The target was odorant binding protein 3 from Tribolium.

Target sequence: MWSFVTLLFSFLVLASAQKKGKYWTTISECLTEHSMGVEDMKKFDLPAEKMSEEMLCFNKCFYDKLLITDENGEINTDNLMSIPLVNAIDASKHDDLVTCLKKVGKIEECDGVKKIEQCFVEFI

Starting minibinder sequence: DEELEEVLEKLEEMIKQLKELLKKTDDKDEKKEIKYALFQLQRMALYVEFIIEDIASGNPDDEDKEMMEKLLEVIEEKIEEIEEFIEEMAKKQQ

The two are predicted to dock like this:
Amino acid sequence: MWSFVTLLFSFLVLASAQKKGKYWTTISECLTEHSMGVEDMKKFDLPAEKMSEEMLCFNKCFYDKLLITDENGEINTDNLMSIPLVNAIDASKHDDLVTCLKKVGKIEECDGVKKIEQCFVEFI
Amino acid sequence: DEELEEVLEKLEEMIKQLKELLKKTDDKDEKKEIKYALFQLQRMALYVEFIIEDIASGNPDDEDKEMMEKLLEVIEEKIEEIEEFIEEMAKKQQ
């Protein structure tokens, strides 16, 4: 009985990981769409407010393909809370994170990505 | 394959170290720097996990494999930079 519940939980985690198994394609596509090489990914370690427009557009492409932002620029908080990056944030702060993200509003331009990343950094 | 797992383990160790430093740090600006470094490490760990999953799913072509190796080199360079940051912050510990 307990082993069956544990196996079901493991399948749910593995299914989420399998859904993300094509994420390398996402990185490659976003690099190509923005005429970037892998070497340019060193710049993703910079604070978002210092990133070039090209880098911000790569980040937006990445979030779009992770389904964090939809085609209208709205943040999908359910999809955001299902990604492994959220595990960096304590569960007691998840409601505050969602509140922060809802204040970001619609992301129409690449620069708006800064607001998503600031929410994550604040609650780490 | 074995190299990827070693890099992921290193990233997880560094995340643990920074979380401990964050607890011991009182300065607001230093806390912000540590939180940013943590976010970058979590992001790099996610990229390594994406590479592992794509290899496990079976079909990266030679161009993808070359890009994966170059990204891993970039990640290893950033690990060295963040290790220096961790050492600096550890020296400032109150």
């Amino acid at each position: 009985m307990w082993s069956f519940v544990t196996l079901l939980f493991s399948f749910l985690v593995l299914a989420s990981a399998q859904k993300k198994g094509k994420y390398w394609t996402t990185i490659s596509e976003c690099l190509t769409e923005h005429s970037m090489g892998v070497e340019d990914m060193k710049k993703f370690d910079l604070p978002a407010e210092k990133m070039s427009e090209e880098m911000l557009c790569f980040n937006k492409c990445f979030y779009d393909k992770l389904l964090i932002t939809d085609e209208n620029g709205e943040i999908n908080t359910d999809n955001l809370m299902s990604i492994p990056l959220v595990n960096a944030i304590d569960a007691s702060k998840h409601d505050d994170l969602v509140t922060c993200l809802k204040k970001v509003g619609k992301i129409e331009e690449c620069d708006g990505v800064k607001k998503i990343e600031q929410c994550f950094v604040e609650f780490i | 394959d074995e190299e990827l797992e070693e890099v992921l383990e290193k990233l997880e160790e560094m995340i643990k170290q920074l979380k401990e430093l964050l607890k011991k740090t009182d300065d607001k600006d230093e806390k912000k720097e540590i939180k940013y470094a943590l976010f970058q490490l979590q992001r790099m760990a996610l990229y390594v996990e994406f590479i592992i999953e794509d290899i496990a799913s079976g079909n990266p072509d030679d161009e993808d494999k070359e890009m994966m190796e170059k990204l891993l080199e970039v990640i290893e360079e950033k690990i060295e930079e963040i290790e220096e940051f961790i050492e600096e912050m550890a020296k400032k510990q109150q």

However plausible they seem, all structures and binding effects here were computed, not measured.

Swapping in F39->M, Q40->E and F50->Y left the binder with weaker predicted binding than the starting design. On the binder's second helix, F39 had rested against target L85, E117, F120, V121 and I124, whereas methionine reached only F120 and I124. E40 lost a hydrogen bond to the backbone of target D45, and Y50 lost target F62. Thinner hydrophobic contact was a plausible cause, and the starting design remained the incumbent.

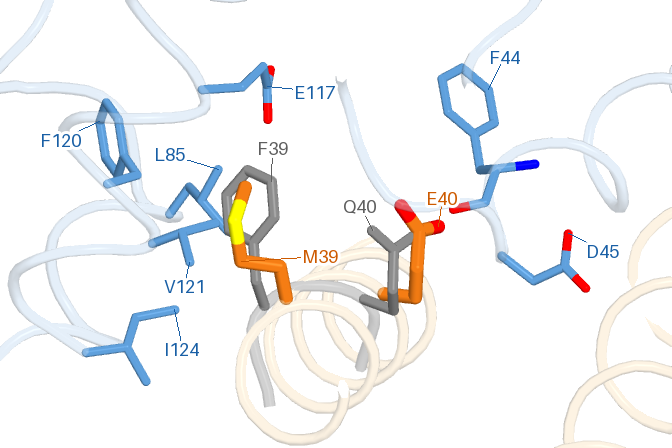
F39->M and Q40->E near target F44, D45, L85 and F120, with old side chains gray, new ones orange and target residues blue. Only one of the repeated predictions is pictured each time, with dashes for its possible hydrogen bonds; the discussion ignores those that don't recur across predictions.

The Y36->Q, Q40->N, D54->M mutant was predicted to bind the target better than the incumbent. Q36 and N40 only grazed the target, but M54, farther along the second helix, kept aspartate's contact with target W24 and added G21. A nonpolar chain may have suited the tryptophan better than a charge, although the mutations were not tested separately. All three were carried forward.

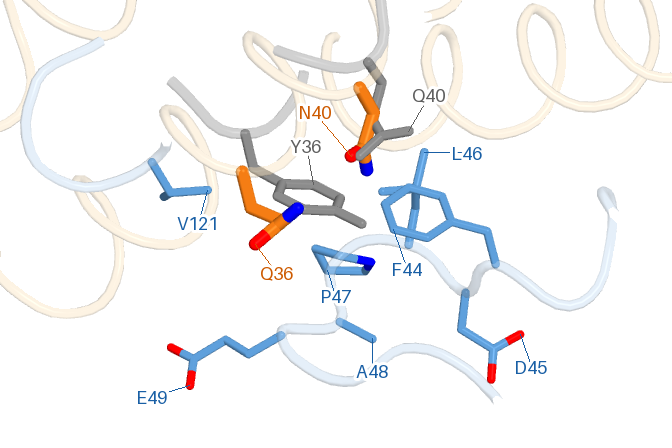
Y36->Q and Q40->N near target F44, D45, L46 and V121.

Together, R43->E, L46->I and E53->K in the binding helix disfavored binding in the prediction. R43 had formed a hydrogen bond with target N59 and a salt bridge with target E117. Glutamate made neither and may have been repelled by E117. I46 kept leucine's contacts, while K53 found no steady partner. The mutant was discarded.

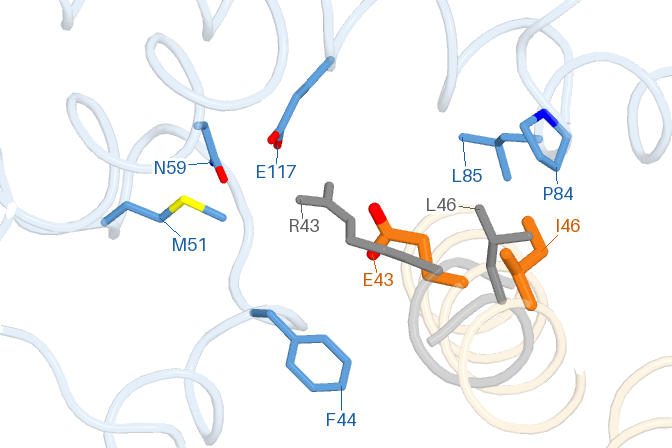
L46->I and R43->E near target N59, P84, L85 and E117.

With Q42->N, R43->V and L46->M swapped in, the binder came out stronger in the model. V43 also gave up arginine's polar bonds, but it settled against target L85. N42 still met target A88, and M46 still met target P84 and L85. The salt bridge was thus dispensable in this combination, perhaps because a small hydrophobic group suited the neighboring leucine. This mutant became the incumbent.

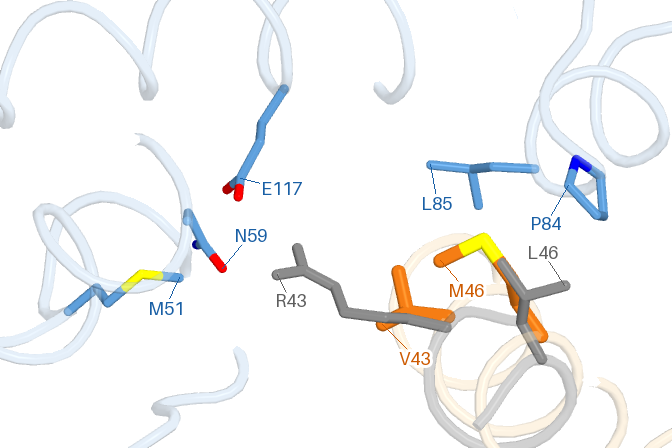
R43->V and L46->M near target N59, P84, L85 and E117.

Against this target, the F50->N, L71->M, E77->Y mutant was a far worse predicted binder than the incumbent. F50 had nestled among target Y23, I27, F62 and P84, a largely nonpolar patch that the small, polar asparagine scarcely reached. On the third helix, M71 exchanged target W24 for I27, and Y77 lost a salt bridge to target K42. The pose shifted too, and none of the mutations was kept.

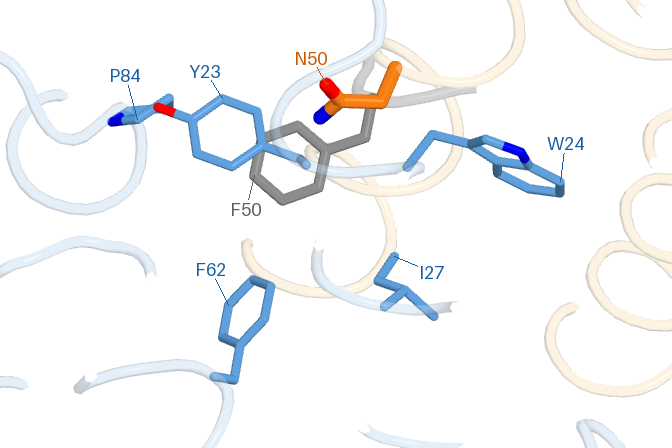
F50->N near target Y23, W24, I27, F62 and P84.

Q36->V, M68->Y and K78->L at the interface had a roughly neutral influence on computed binding. V36 added target V121, Y68 stayed against target W24, and L78 replaced hydrogen bonds to the backbone of target K42 and F44 with nonpolar contact to F44. Gains and losses may have canceled as the pose moved. The incumbent stayed.

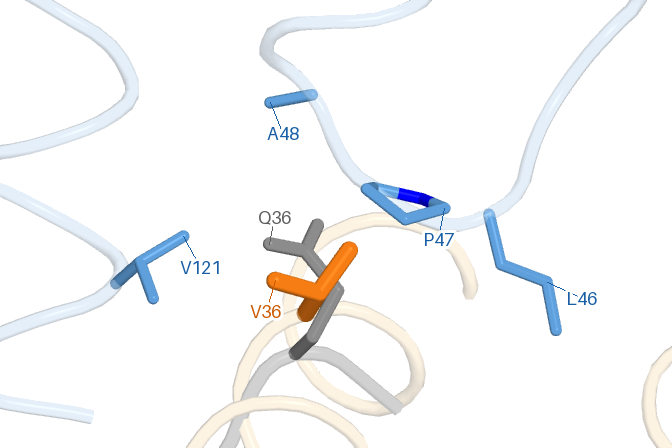
Q36->V near target L46, P47, A48 and V121.

Introducing V43->L and F50->M produced a weaker predicted binder. L43 touched target L85 just as valine had, but M50 held only target Y23 and I27, losing F62 and P84, and the pose shifted. Hydrophobicity alone seemed insufficient at position 50, where a flexible chain covered less than the flat ring. Both mutations were dropped.

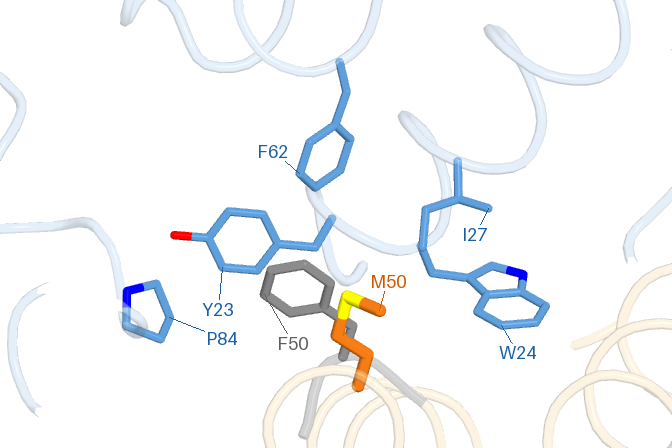
F50->M near target Y23, I27, F62 and P84.

The F39->Y, N42->F, F50->H mutant was modelled as a far worse binder than the incumbent. Y39 preserved phenylalanine's contacts and added a hydrogen bond to target Y63, and F42 still lay against target A88. The smaller, more polar ring of H50, however, retained only target Y23. That made position 50 the likeliest source of the loss, and the incumbent stood.

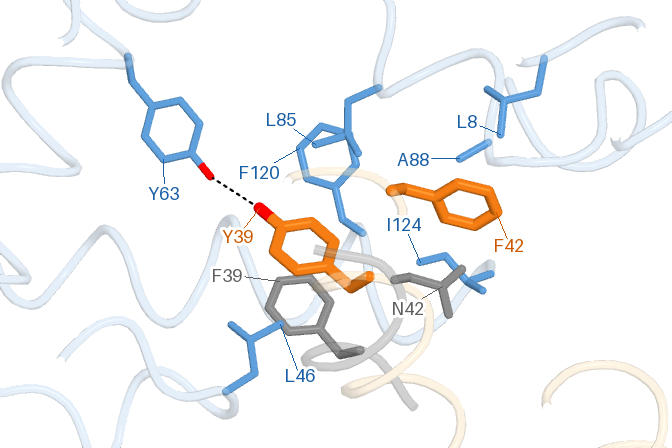
F39->Y and N42->F near target Y63, L85, A88 and F120.

Within the binding helix, F39->L, N40->F and F50->K strongly disfavored predicted binding. L39 lost target E117 and V121 while picking up I124, and neither F40 nor K50 held a steady contact in the shifted pose. A charged lysine was probably a poor match for the nonpolar patch that F50 had covered. The mutant was set aside.

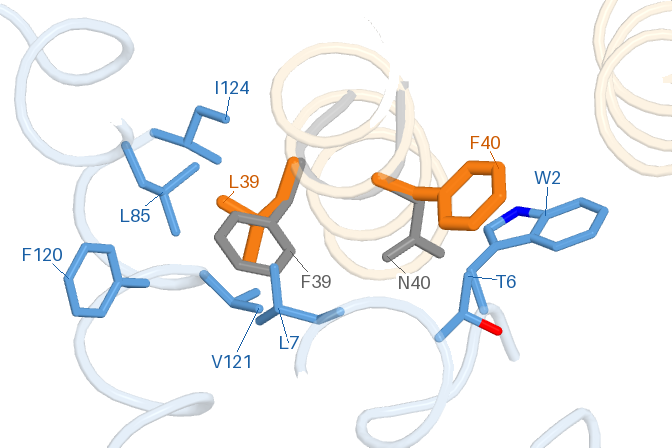
F39->L and N40->F near target L85, F120, V121 and I124, with the old binder laid onto the new pose.

After S57->T and M67->Q were swapped in, the binder was expected to bind much like the incumbent. T57 touched target K20 as serine had. On the third helix, Q67 kept target W24 and V38 and lost S28, suggesting that a polar chain of similar length could do most of methionine's job. Neither mutation was adopted.

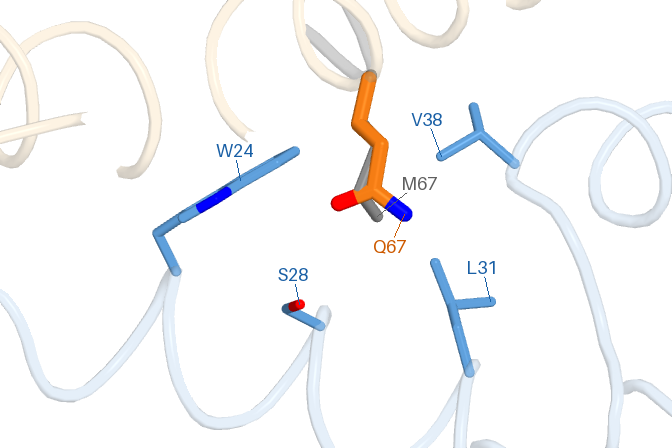
M67->Q near target W24, S28, L31 and V38.

The D64->R, M68->Q, E77->L mutant was predicted to bind less well than the incumbent. D64 had accepted a hydrogen bond from target W24, which arginine, a donor, could not replace. Q68 remained against W24, but L77 lost the salt bridge to target K42. Either missing polar bond on the third helix could have contributed, and the incumbent was retained.

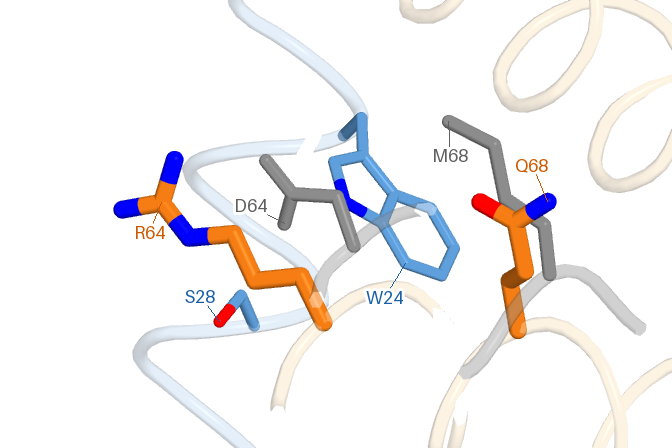
D64->R and M68->Q near target W24 and S28.

K16->A and M68->A had little net influence on modelled binding. Position 16, on the first helix, made no steady contact with either side chain. Even alanine at position 68 still touched target W24, which, with the earlier tyrosine result, suggested that size mattered little there. The incumbent was unchanged.

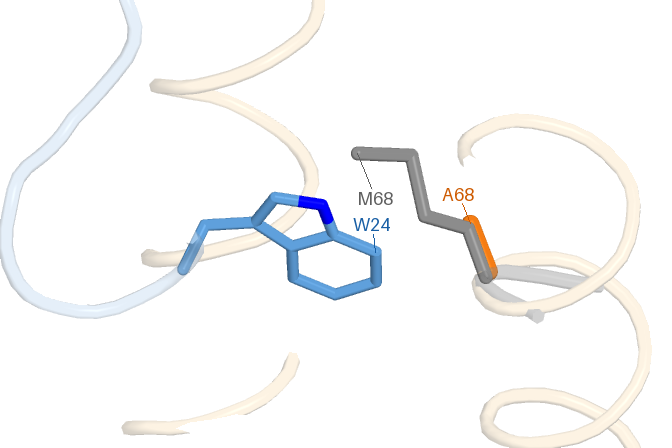
M68->A beside target W24.

Swapping in N40->M and M54->L left predicted binding about level with the incumbent. N40 had touched target L46, and methionine extended to F44 and D45 as well. L54 kept target W24 while trading G21 for K20, so leucine appeared to be an adequate nonpolar substitute. The wider contact brought no clear benefit, and neither mutation was kept.

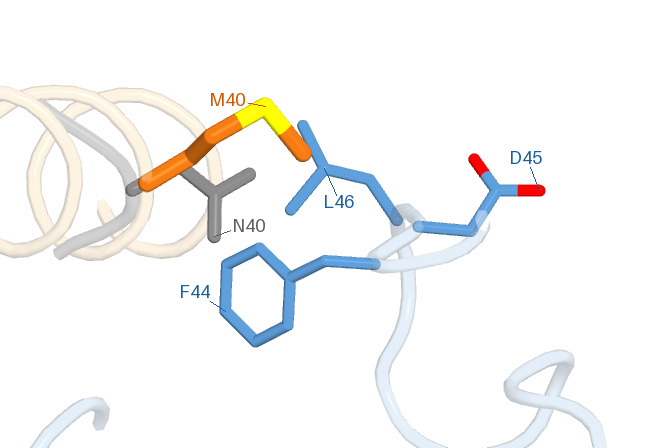
N40->M near target F44, D45 and L46.

Toward the target, the K35->Y, N40->R, L71->A mutant was a far worse binder than the incumbent in the prediction. K35 had donated a hydrogen bond to the backbone of target E122 and leaned on I124, whereas tyrosine only brushed I124. A71 kept target W24 but fell short of V38 and M41. These losses apparently outweighed a new hydrogen bond from R40 to the backbone of target D45, and the mutant was rejected.

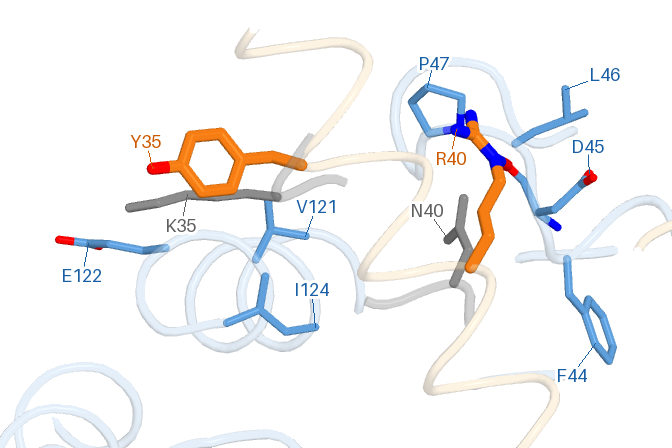
N40->R and K35->Y near target D45, L46, E122 and I124.

L38->M, N40->P and E53->D along the second helix disfavored computed binding. M38 kept target I124, D53 met target K20, and P40 lost target L46 and only skimmed D45. These modest changes did not clearly explain the result, but proline lacks a backbone amide hydrogen and may have strained the helix. The incumbent held.

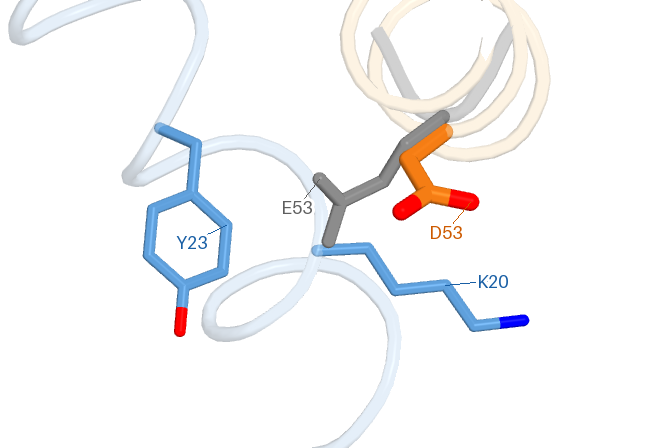
E53->D near target K20 and Y23.

With D1->S and V74->L swapped in, the binder ended up with stronger predicted binding. Position 1 had no steady target contact before or after. On the third helix, V74 had touched target K42, while the longer leucine reached the hydrophobic target residues M41 and F44. Binder N40 also gained a hydrogen bond to the F44 backbone, although binder E77 lost its salt bridge. L74 was the likelier contributor, and both mutations passed into the new incumbent.

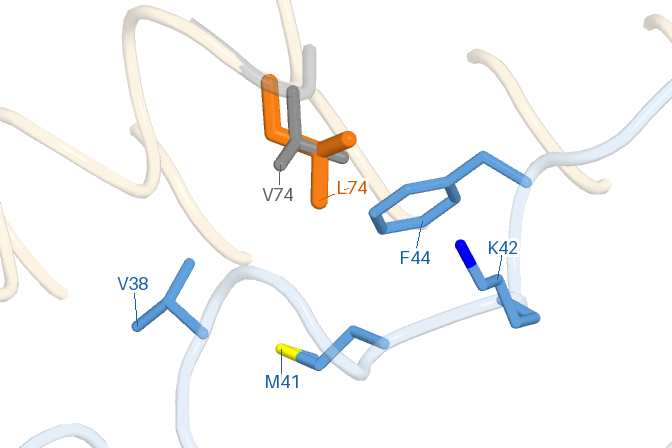
V74->L near target V38, M41, K42 and F44.

The M44->Q, M67->Q, L71->W mutant was a worse predicted binder than the incumbent. Binder M44 had lain against target F44, and glutamine lost that contact. Q67 again lost target S28, a change tolerated earlier. W71 added target I27 and M41, yet binder N40 and V43 both pulled away from F44. Loosening around that ring may have cost more than the tryptophan gained, so the mutations were dropped.

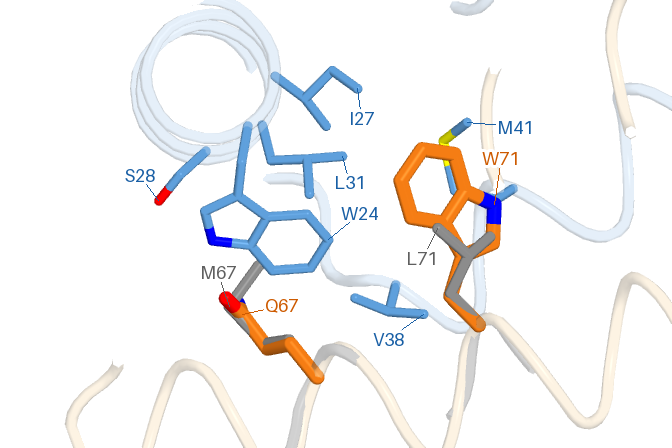
L71->W and M67->Q near target W24, I27, V38 and M41.

At the interface, M46->V, F50->W and D64->S disfavored binding in the model. The shorter V46 lost target L85, and S64 lost the hydrogen bond to target W24. W50 kept target Y23 and F62 and gained W24 but gave up I27 and P84, so a larger ring did not evidently fit better. The incumbent stayed in place.

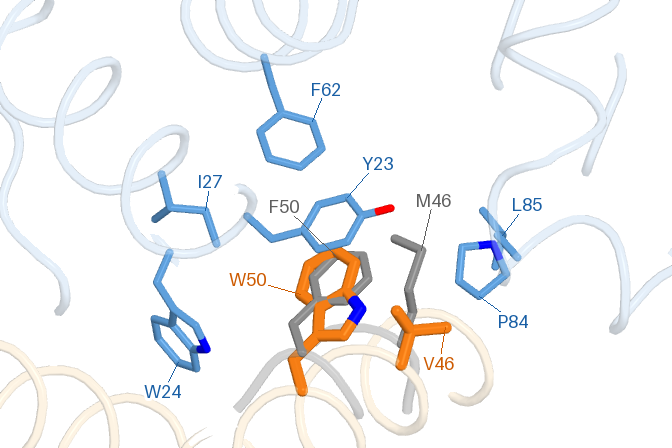
F50->W and M46->V near target Y23, I27, F62, P84 and L85.

The best design overall carried D1->S, Y36->Q, Q40->N, Q42->N, R43->V, L46->M, D54->M and V74->L. It was predicted to bind far better than the starting design, with a confidently modelled interface.

Final sequence: SEELEEVLEKLEEMIKQLKELLKKTDDKDEKKEIKQALFNLNVMAMYVEFIIEMIASGNPDDEDKEMMEKLLELIEEKIEEIEEFIEEMAKKQQ

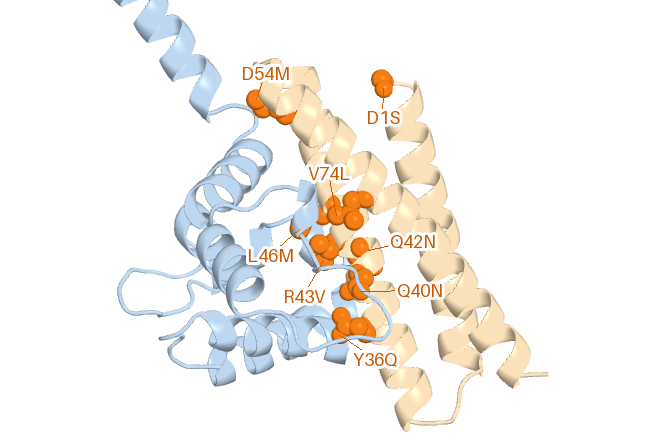
The whole final complex, with the target pale blue, the binder pale orange and side chains that differ from the start as orange spheres.

The predictions favored a largely hydrophobic face on the binder's second and third helices. Phenylalanine at binder position 50, against target Y23, I27, F62 and P84, had the most consistent support. Every mutant that replaced it fared worse, most severely with asparagine, histidine or lysine, although each carried other mutations too. F39 covered target L85, F120 and V121, but its importance was less certain because it only ever changed alongside F50.

Around these rings, the favored design placed small V43 and flexible M46 against target L85, and nonpolar M54 against target W24, where leucine also seemed acceptable. Binder M44, Y47 and L74 gathered around target F44, and L71 bridged target W24 and V38. Polar bonds from binder K35 to the backbone of target E122, N40 to the backbone of target F44 and D64 to target W24 completed the fit. Binder positions 57, 67 and 68 appeared more forgiving.

The predictions argued against a polar or charged residue at binder position 50 and, more tentatively, against glutamate at 43, proline at 40, alanine at 71 and losing the hydrogen bonds of K35 or D64. They favored side chains sized to the target's nonpolar patches over extra bulk.